# Designing an antibody against an SMI1/KNR4 family protein

The target is an SMI1/KNR4 family protein from Capnocytophaga sputigena.

Target sequence: MNYLKKLQQSDEFEYCEGATAEEIQIVETSLGVLLPKAYVKFLNECGSCNFGDTYINGVYKEDGTLSYPVVELTKQLREELNVPDDFLVLNYEINEYLILYKVSKNRYSQRFKSI

Starting antibody Fv, numbered sequentially along each chain: VH: EVQLVQSGAEVKKPGASVKVSCKASGYTSSKDSVYWVRQAPGQGLEWIGEIDLEDLKKNFNEKFKSRATLTVDTSTSTAYLELSSLRSEDTAVYYCARIHLRIYWGQGTLVTVSS VL: DIQMTQSPSSLSASVGDRVTITCKASQNIDDDLAWFQQKPGKAPKGLIRSGDILLSGVPSRFSGSGSGTDFTLTISSLQPEDFATYYCQQFYSDVYTFGQGTKVEIK

The predicted pose of the binder on its target:
Amino acid sequence: MNYLKKLQQSDEFEYCEGATAEEIQIVETSLGVLLPKAYVKFLNECGSCNFGDTYINGVYKEDGTLSYPVVELTKQLREELNVPDDFLVLNYEINEYLILYKVSKNRYSQRFKSI
Amino acid sequence: EVQLVQSGAEVKKPGASVKVSCKASGYTSSKDSVYWVRQAPGQGLEWIGEIDLEDLKKNFNEKFKSRATLTVDTSTSTAYLELSSLRSEDTAVYYCARIHLRIYWGQGTLVTVSS
Amino acid sequence: DIQMTQSPSSLSASVGDRVTITCKASQNIDDDLAWFQQKPGKAPKGLIRSGDILLSGVPSRFSGSGSGTDFTLTISSLQPEDFATYYCQQFYSDVYTFGQGTKVEIK
């Protein structure tokens, strides 16, 4: 089932212009991680999004504006909350919730084989 | 942003050893891996082995395991491949590659084994 | 070791042609496959990672598909600079085997 396509048809789902391969690489190099395939597809198709009041940060790209909220937020919380360097921070609402996404540190090999 | 510079061409006799160096400059990470590939004249790419720079574990193509030695000098950002008991069929261009967020390649080192 | 078999081993094509190259793994490798381009006398250049993720700086005429054992590299409209040898490489096991290569030549 294509959940992203189904969400894109909802009036409550908002998204921006999708990220290019170059912009996605900037996320990877800035955070020192290889992004999971599902998140790469999200960045490529949506950039960033919200459904109602819940935001999923990515690459923000609209009306000639380009920024990297996932990079900014992840770097901030790695420093402030000691979020490990193998996580992305997709959203943070102070005193409410923190949305994390575990990522691989290794490139091309999606894993060191778990033992 | 990462450059890999390999040592110069080598001419060796059968039974000798060769040690090829691969020096990294620019941005590097302790999370990188370095692997080695060779290409005999007119042939395809052949993977030799890898050293993981984070934990120093090594993996080898079984064909080379008894003759290949992989080392790294972290103080100079230089990786080494040593291949012993050379034969004429070891004549090839030897490449290093550094894996992090992308794969960066050295320029290649021609090793010629002839009597 | 995981064997990677490319097809065809060579092909002749004209500028503008759609070119399809396949890579078959001897066992499941999930999507841990990359595609490389190599021109004579040069080091390989990465094109695709994870089966279908286009690397930065690679023209959009290149695409990848597949998972498991069967993978495809497609060039939608062949350009003069695309005449090269193409390799797949798996990263699923600890021994990162290459396919034998596919040479794309001018017809």

All structures and binding effects here are computational predictions, not experimental measurements.

## The VH loops and CDR-L1

Would VH H100K with VH I103V hurt the antibody's grip? In the starting design, our first reference, H100 has no steady target contact and I103 rests against the target's Y108.

Result: Yes, predicted binding is far weaker. The antibody finds no reliable pose, and the effects of the added charge and the shortened side chain cannot be separated.

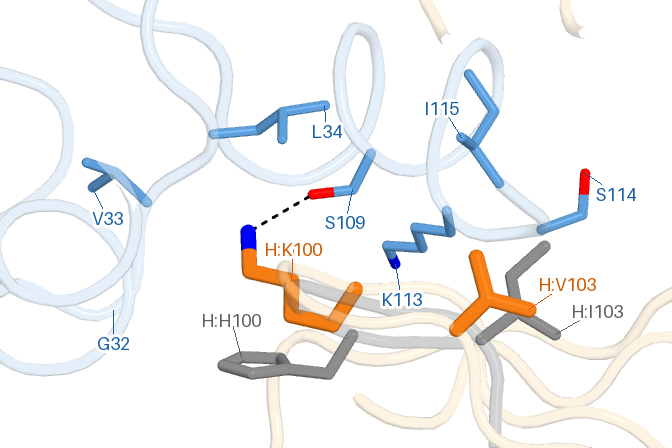
VH H100K and I103V near target G32, V33, L34 and S109, with old side chains gray, new ones orange and target residues blue. The close-ups each come from a single predicted structure, whose polar contacts are dashed; the text goes by what most predictions agree on, which may be fewer bonds.

What consequence does VH L101N have for binding? This CDR-H3 leucine lies against the target's E28, T29, G32 and V33.

Result: Binding is predicted to weaken. No dependable pose emerges, perhaps because a polar amide is a poor substitute for leucine's nonpolar packing.

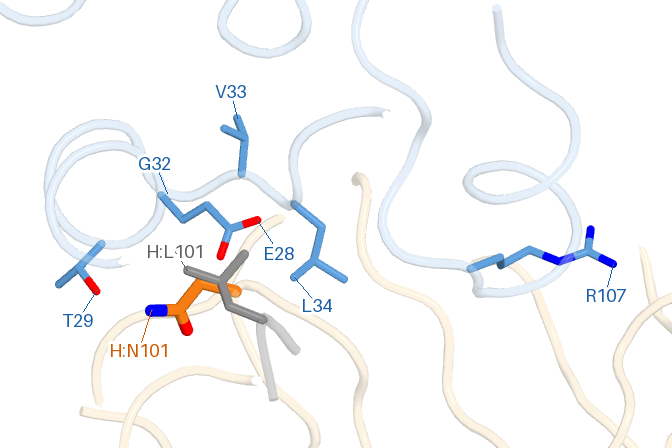
VH L101N with target E28, T29, G32 and V33.

Suppose we swap in VH K31S. Would that be an upgrade? This CDR-H1 lysine touches the target's K105, putting two positive charges close together.

Result: No, a predicted downgrade. The pose becomes uncertain, so the long side chain may contribute more than the repulsion costs.

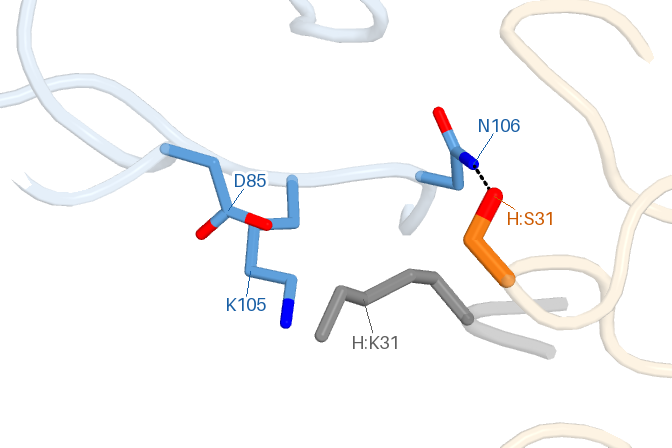
VH K31S with target D85, K105 and N106.

Would VH R102Y make the antibody better? The CDR-H3 arginine leans on the target's Q25 and hydrogen-bonds to it.

Result: Probably, yes; predicted binding improves, and this design becomes the reference. Tyrosine contacts the target's Q25, E28 and L34 and hydrogen-bonds to E28. A broad ring with a polar tip seems to suit this mixed surface.

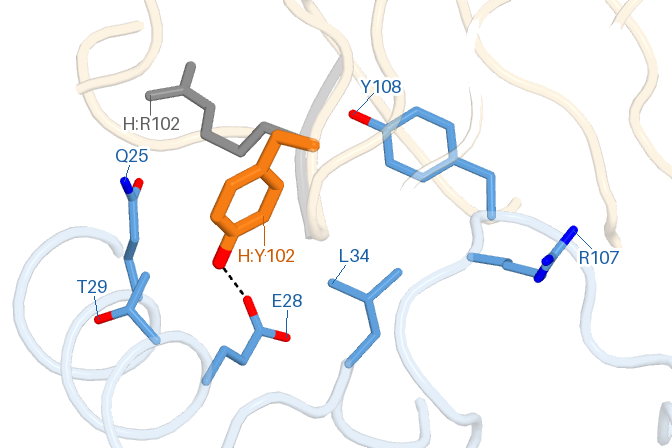
VH R102Y with target Q25, E28 and L34.

Would VH L101P with VL D32E loosen the grip? L101 covers the target's T29, G32 and V33, while D32, in CDR-L1, touches S109 and Q110 and hydrogen-bonds to the Q110 backbone.

Result: Yes, predicted binding drops sharply. No convincing pose remains. Proline could distort CDR-H3, or the longer glutamate could misplace a hydrogen bond; either change may be responsible.

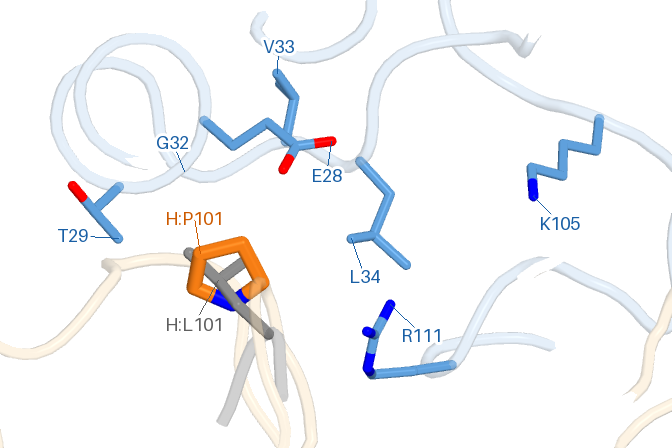
VH L101P with target T29, G32, V33 and L34.

What does VH K31T do to binding? The lysine still sits against the target's like-charged K105.

Result: Modelled binding becomes weaker. Threonine makes no lasting target contact, and VH Y102 loses touch with the target's L34. Both small replacements fare worse, suggesting that reach matters here.

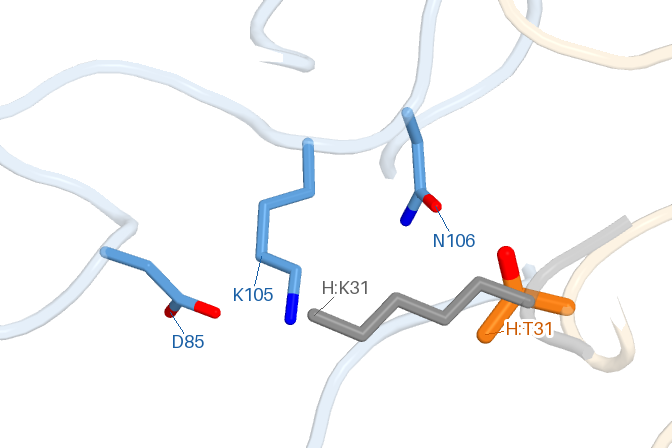
VH K31T with target D85, K105 and N106.

## Around the target's E28, V33 and K37

Suppose VL S50T goes in. Is that an upgrade? This CDR-L2 serine rests on the target's K37.

Result: No, more of a wash in the prediction, so the reference stays. Threonine keeps the K37 contact, though neighbouring VL R49 loses its hydrogen bond to the target's L35 backbone. The extra methyl appears tolerated.

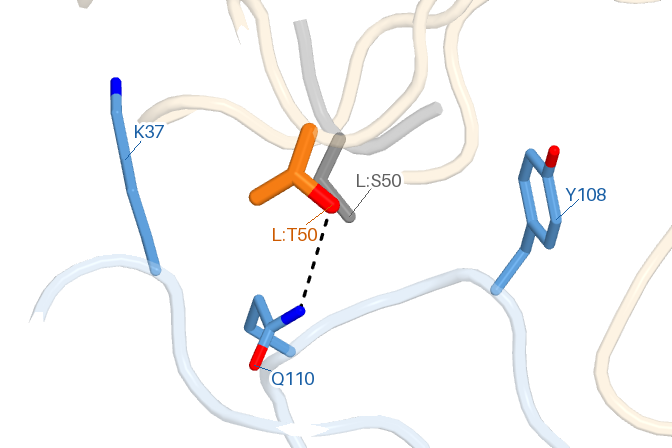
VL S50T with target K37, Y108 and Q110.

Would VH L101D make a better binder? Leucine here meets the target's T29, G32 and V33.

Result: Probably not; it is predicted to be far worse. No reliable pose is found. Burying a carboxylate against this uncharged patch, close to the target's acidic E28, is probably costly, which fits the milder setback with neutral asparagine.

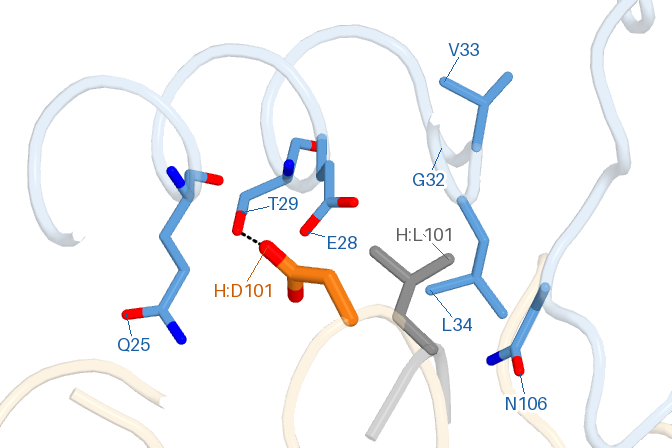
VH L101D with target E28, T29, G32 and V33.

Would VH D52H with VH Y102Q hurt binding? D52, in CDR-H2, has no consistent target contact, whereas Y102 spans the target's Q25, E28 and L34 and hydrogen-bonds to E28.

Result: Yes, computed binding is much weaker. The pose is unresolved. Losing the ring is a plausible cause, but the histidine could also contribute.

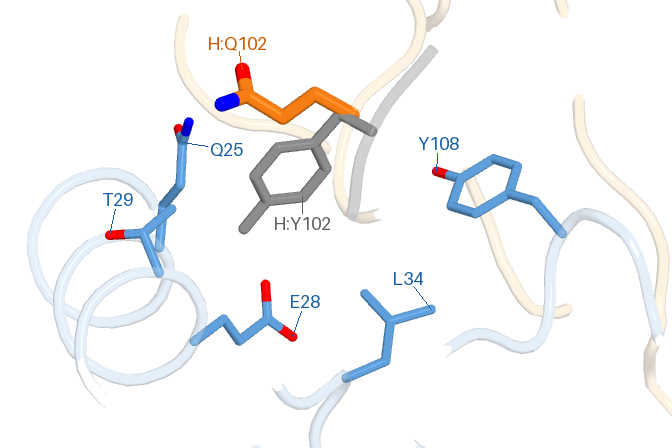
VH Y102Q with target Q25, E28 and L34.

What consequence does VH Y102L have? It replaces the ring lying across the target's Q25, E28 and L34, along with the hydroxyl bonded to E28.

Result: Predicted binding becomes far weaker. The antibody has no trustworthy pose. Leucine's side chain cannot hydrogen-bond, so nonpolar bulk alone seems insufficient here.

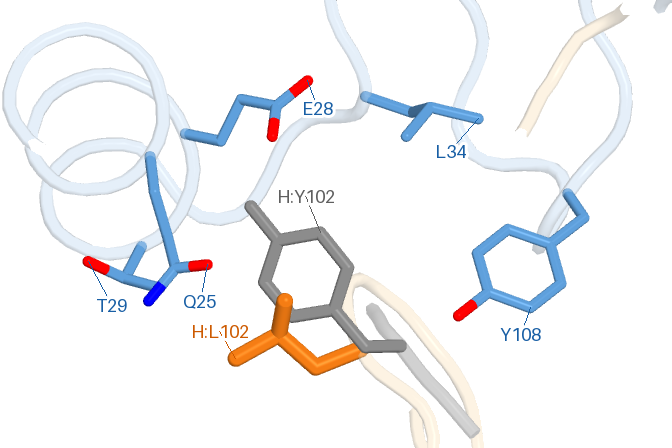
VH Y102L with target Q25, E28 and L34.

Suppose we introduce VL R49F. Would that be an upgrade? This framework arginine forms a salt bridge with the target's E28, presses against L34 and Y108, and hydrogen-bonds to the L35 backbone.

Result: No, a large predicted downgrade. No firm pose emerges. Phenylalanine can offer packing but neither polar interaction, which probably explains the loss.

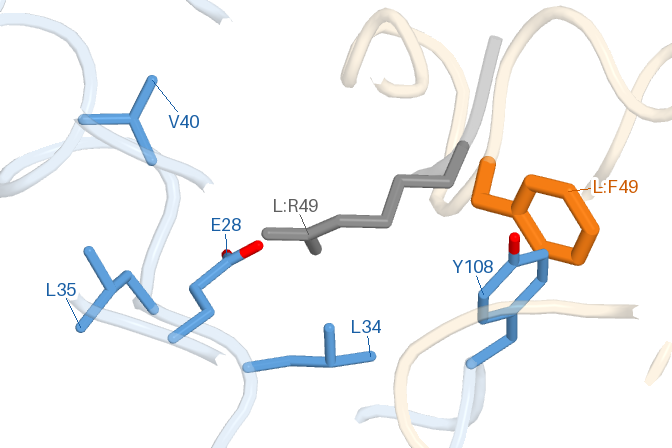
VL R49F, overlaid on the earlier design's pose, with target E28, L34, L35 and Y108.

## CDR-L2, CDR-H3 and the target's Q25 and N106–S109

Would VL L54K with VL S56A make the antibody better? In CDR-L2, L54 only grazes the target's A21, while S56 touches E22 and Q25 and hydrogen-bonds to Q25.

Result: Probably, yes; the pair improves predicted binding and joins the reference. K54 likewise just brushes A21, and A56 keeps both contacts but loses the hydrogen bond. The contacts do not explain the gain, and neither change can be credited alone.

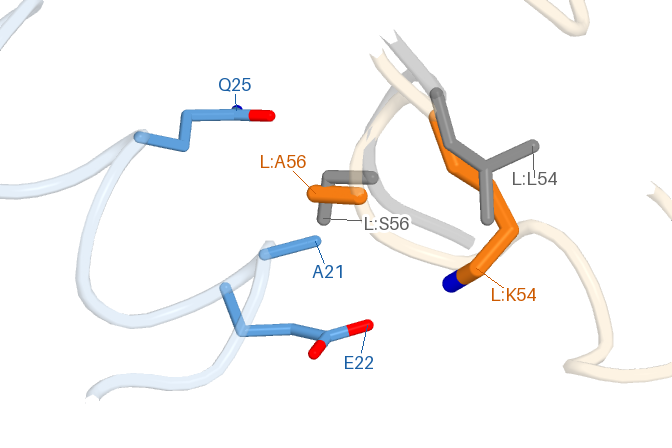
VL L54K and S56A with target A21, E22 and Q25.

Would VH Y102R, restoring the starting residue, hurt the grip? Tyrosine still contacts the target's Q25, E28 and L34, with its hydrogen bond to E28.

Result: Yes, it is expected to weaken binding. Arginine touches and hydrogen-bonds to Q25 and forms a salt bridge with E28. Elsewhere, VH L101 reaches the target's L34 and VL D94 pairs with its R111. These gains apparently fail to replace the ring's broader packing.

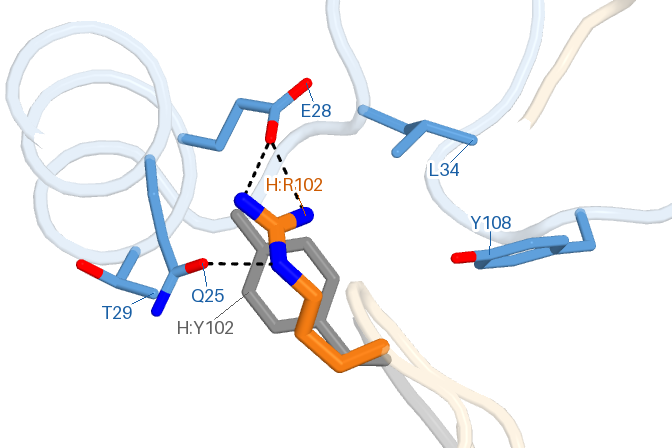
VH Y102R with target Q25, E28 and L34.

What does VH Y102L do now that the reference carries VL K54 and A56? The tyrosine it replaces bonds to the target's E28 and lies against Q25, E28 and L34.

Result: Computed binding again becomes far weaker. Leucine touches only Q25, and VL R49 loses its hydrogen bond to the target's L35 backbone. With arginine faring less badly, this position appears to need both reach and a polar tip.

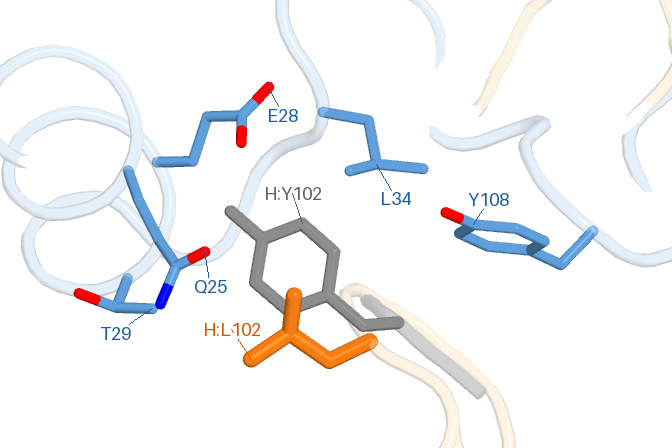
VH Y102L with target Q25, E28, T29 and L34.

Suppose VH I99Q is swapped in. Would that be an upgrade? This CDR-H3 isoleucine makes only glancing contact with the target's N106.

Result: Yes, a predicted upgrade, and the new reference. Glutamine rests on the target's R107 and hydrogen-bonds to S109 and to the backbone of Y108 and S109. The pose shifts: VH D52 gains a salt bridge with the target's R111, while VH L101 reaches L34 and forms a backbone-to-backbone hydrogen bond with N106. The amide probably satisfies polar groups on this loop that isoleucine cannot.

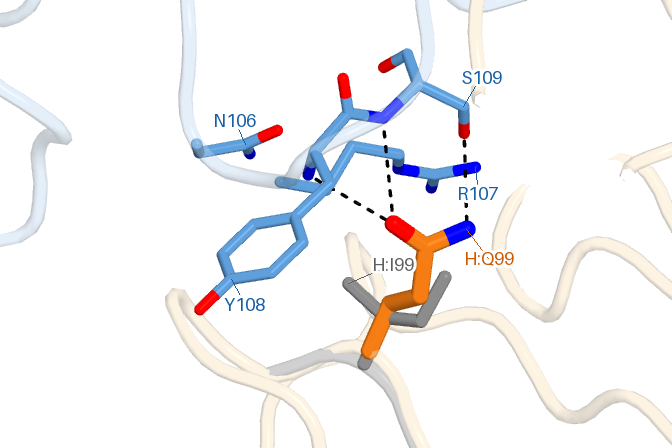
VH I99Q with target N106, R107, Y108 and S109.

## The whole interface

The best design carries VH I99Q and R102Y with VL L54K and S56A. It is predicted to bind far better than the start, with moderate confidence in the modelled interface.

Final sequence: VH: EVQLVQSGAEVKKPGASVKVSCKASGYTSSKDSVYWVRQAPGQGLEWIGEIDLEDLKKNFNEKFKSRATLTVDTSTSTAYLELSSLRSEDTAVYYCARQHLYIYWGQGTLVTVSS VL: DIQMTQSPSSLSASVGDRVTITCKASQNIDDDLAWFQQKPGKAPKGLIRSGDIKLAGVPSRFSGSGSGTDFTLTISSLQPEDFATYYCQQFYSDVYTFGQGTKVEIK

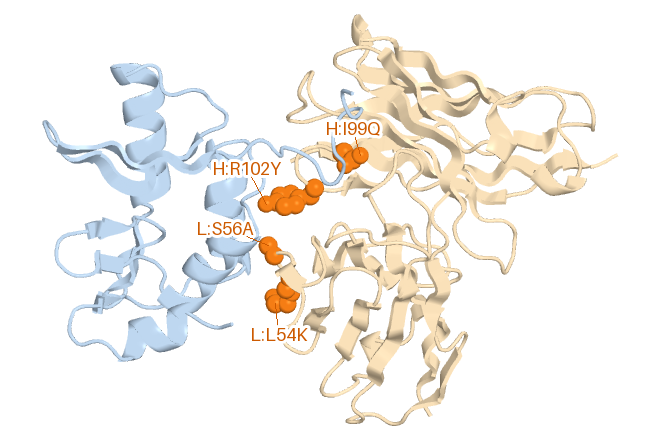
The final complex, with the target pale blue, the antibody pale orange and side chains that differ from the start as orange spheres.

The predictions favor three CDR-H3 side chains: glutamine at VH 99 to hydrogen-bond with the target's Y108–S109 loop, leucine at VH 101 to cover T29 and G32–L34, and tyrosine at VH 102 to span Q25, E28 and L34. They also favor arginine at VL 49 for the target's E28 and L35 backbone, and lysine over serine or threonine at VH 31. VL K54 and A56 are supported only as a pair, while VL 50 accepts serine or threonine.

Around this core, the final model matches acidic antibody residues to the target's basic ones: VL D31 and D52 with K37, VL D32 with K105, VH D52 with R107, and VH D52, E54 and D55 with R111. VH I103 and VL A34 and F91 pack against the target's Y108. None of these positions was changed alone, so their importance is less certain.

The predictions argue against polar or acidic side chains at VH 101, short ones at VH 31, and purely nonpolar replacements at VH 102 or VL 49.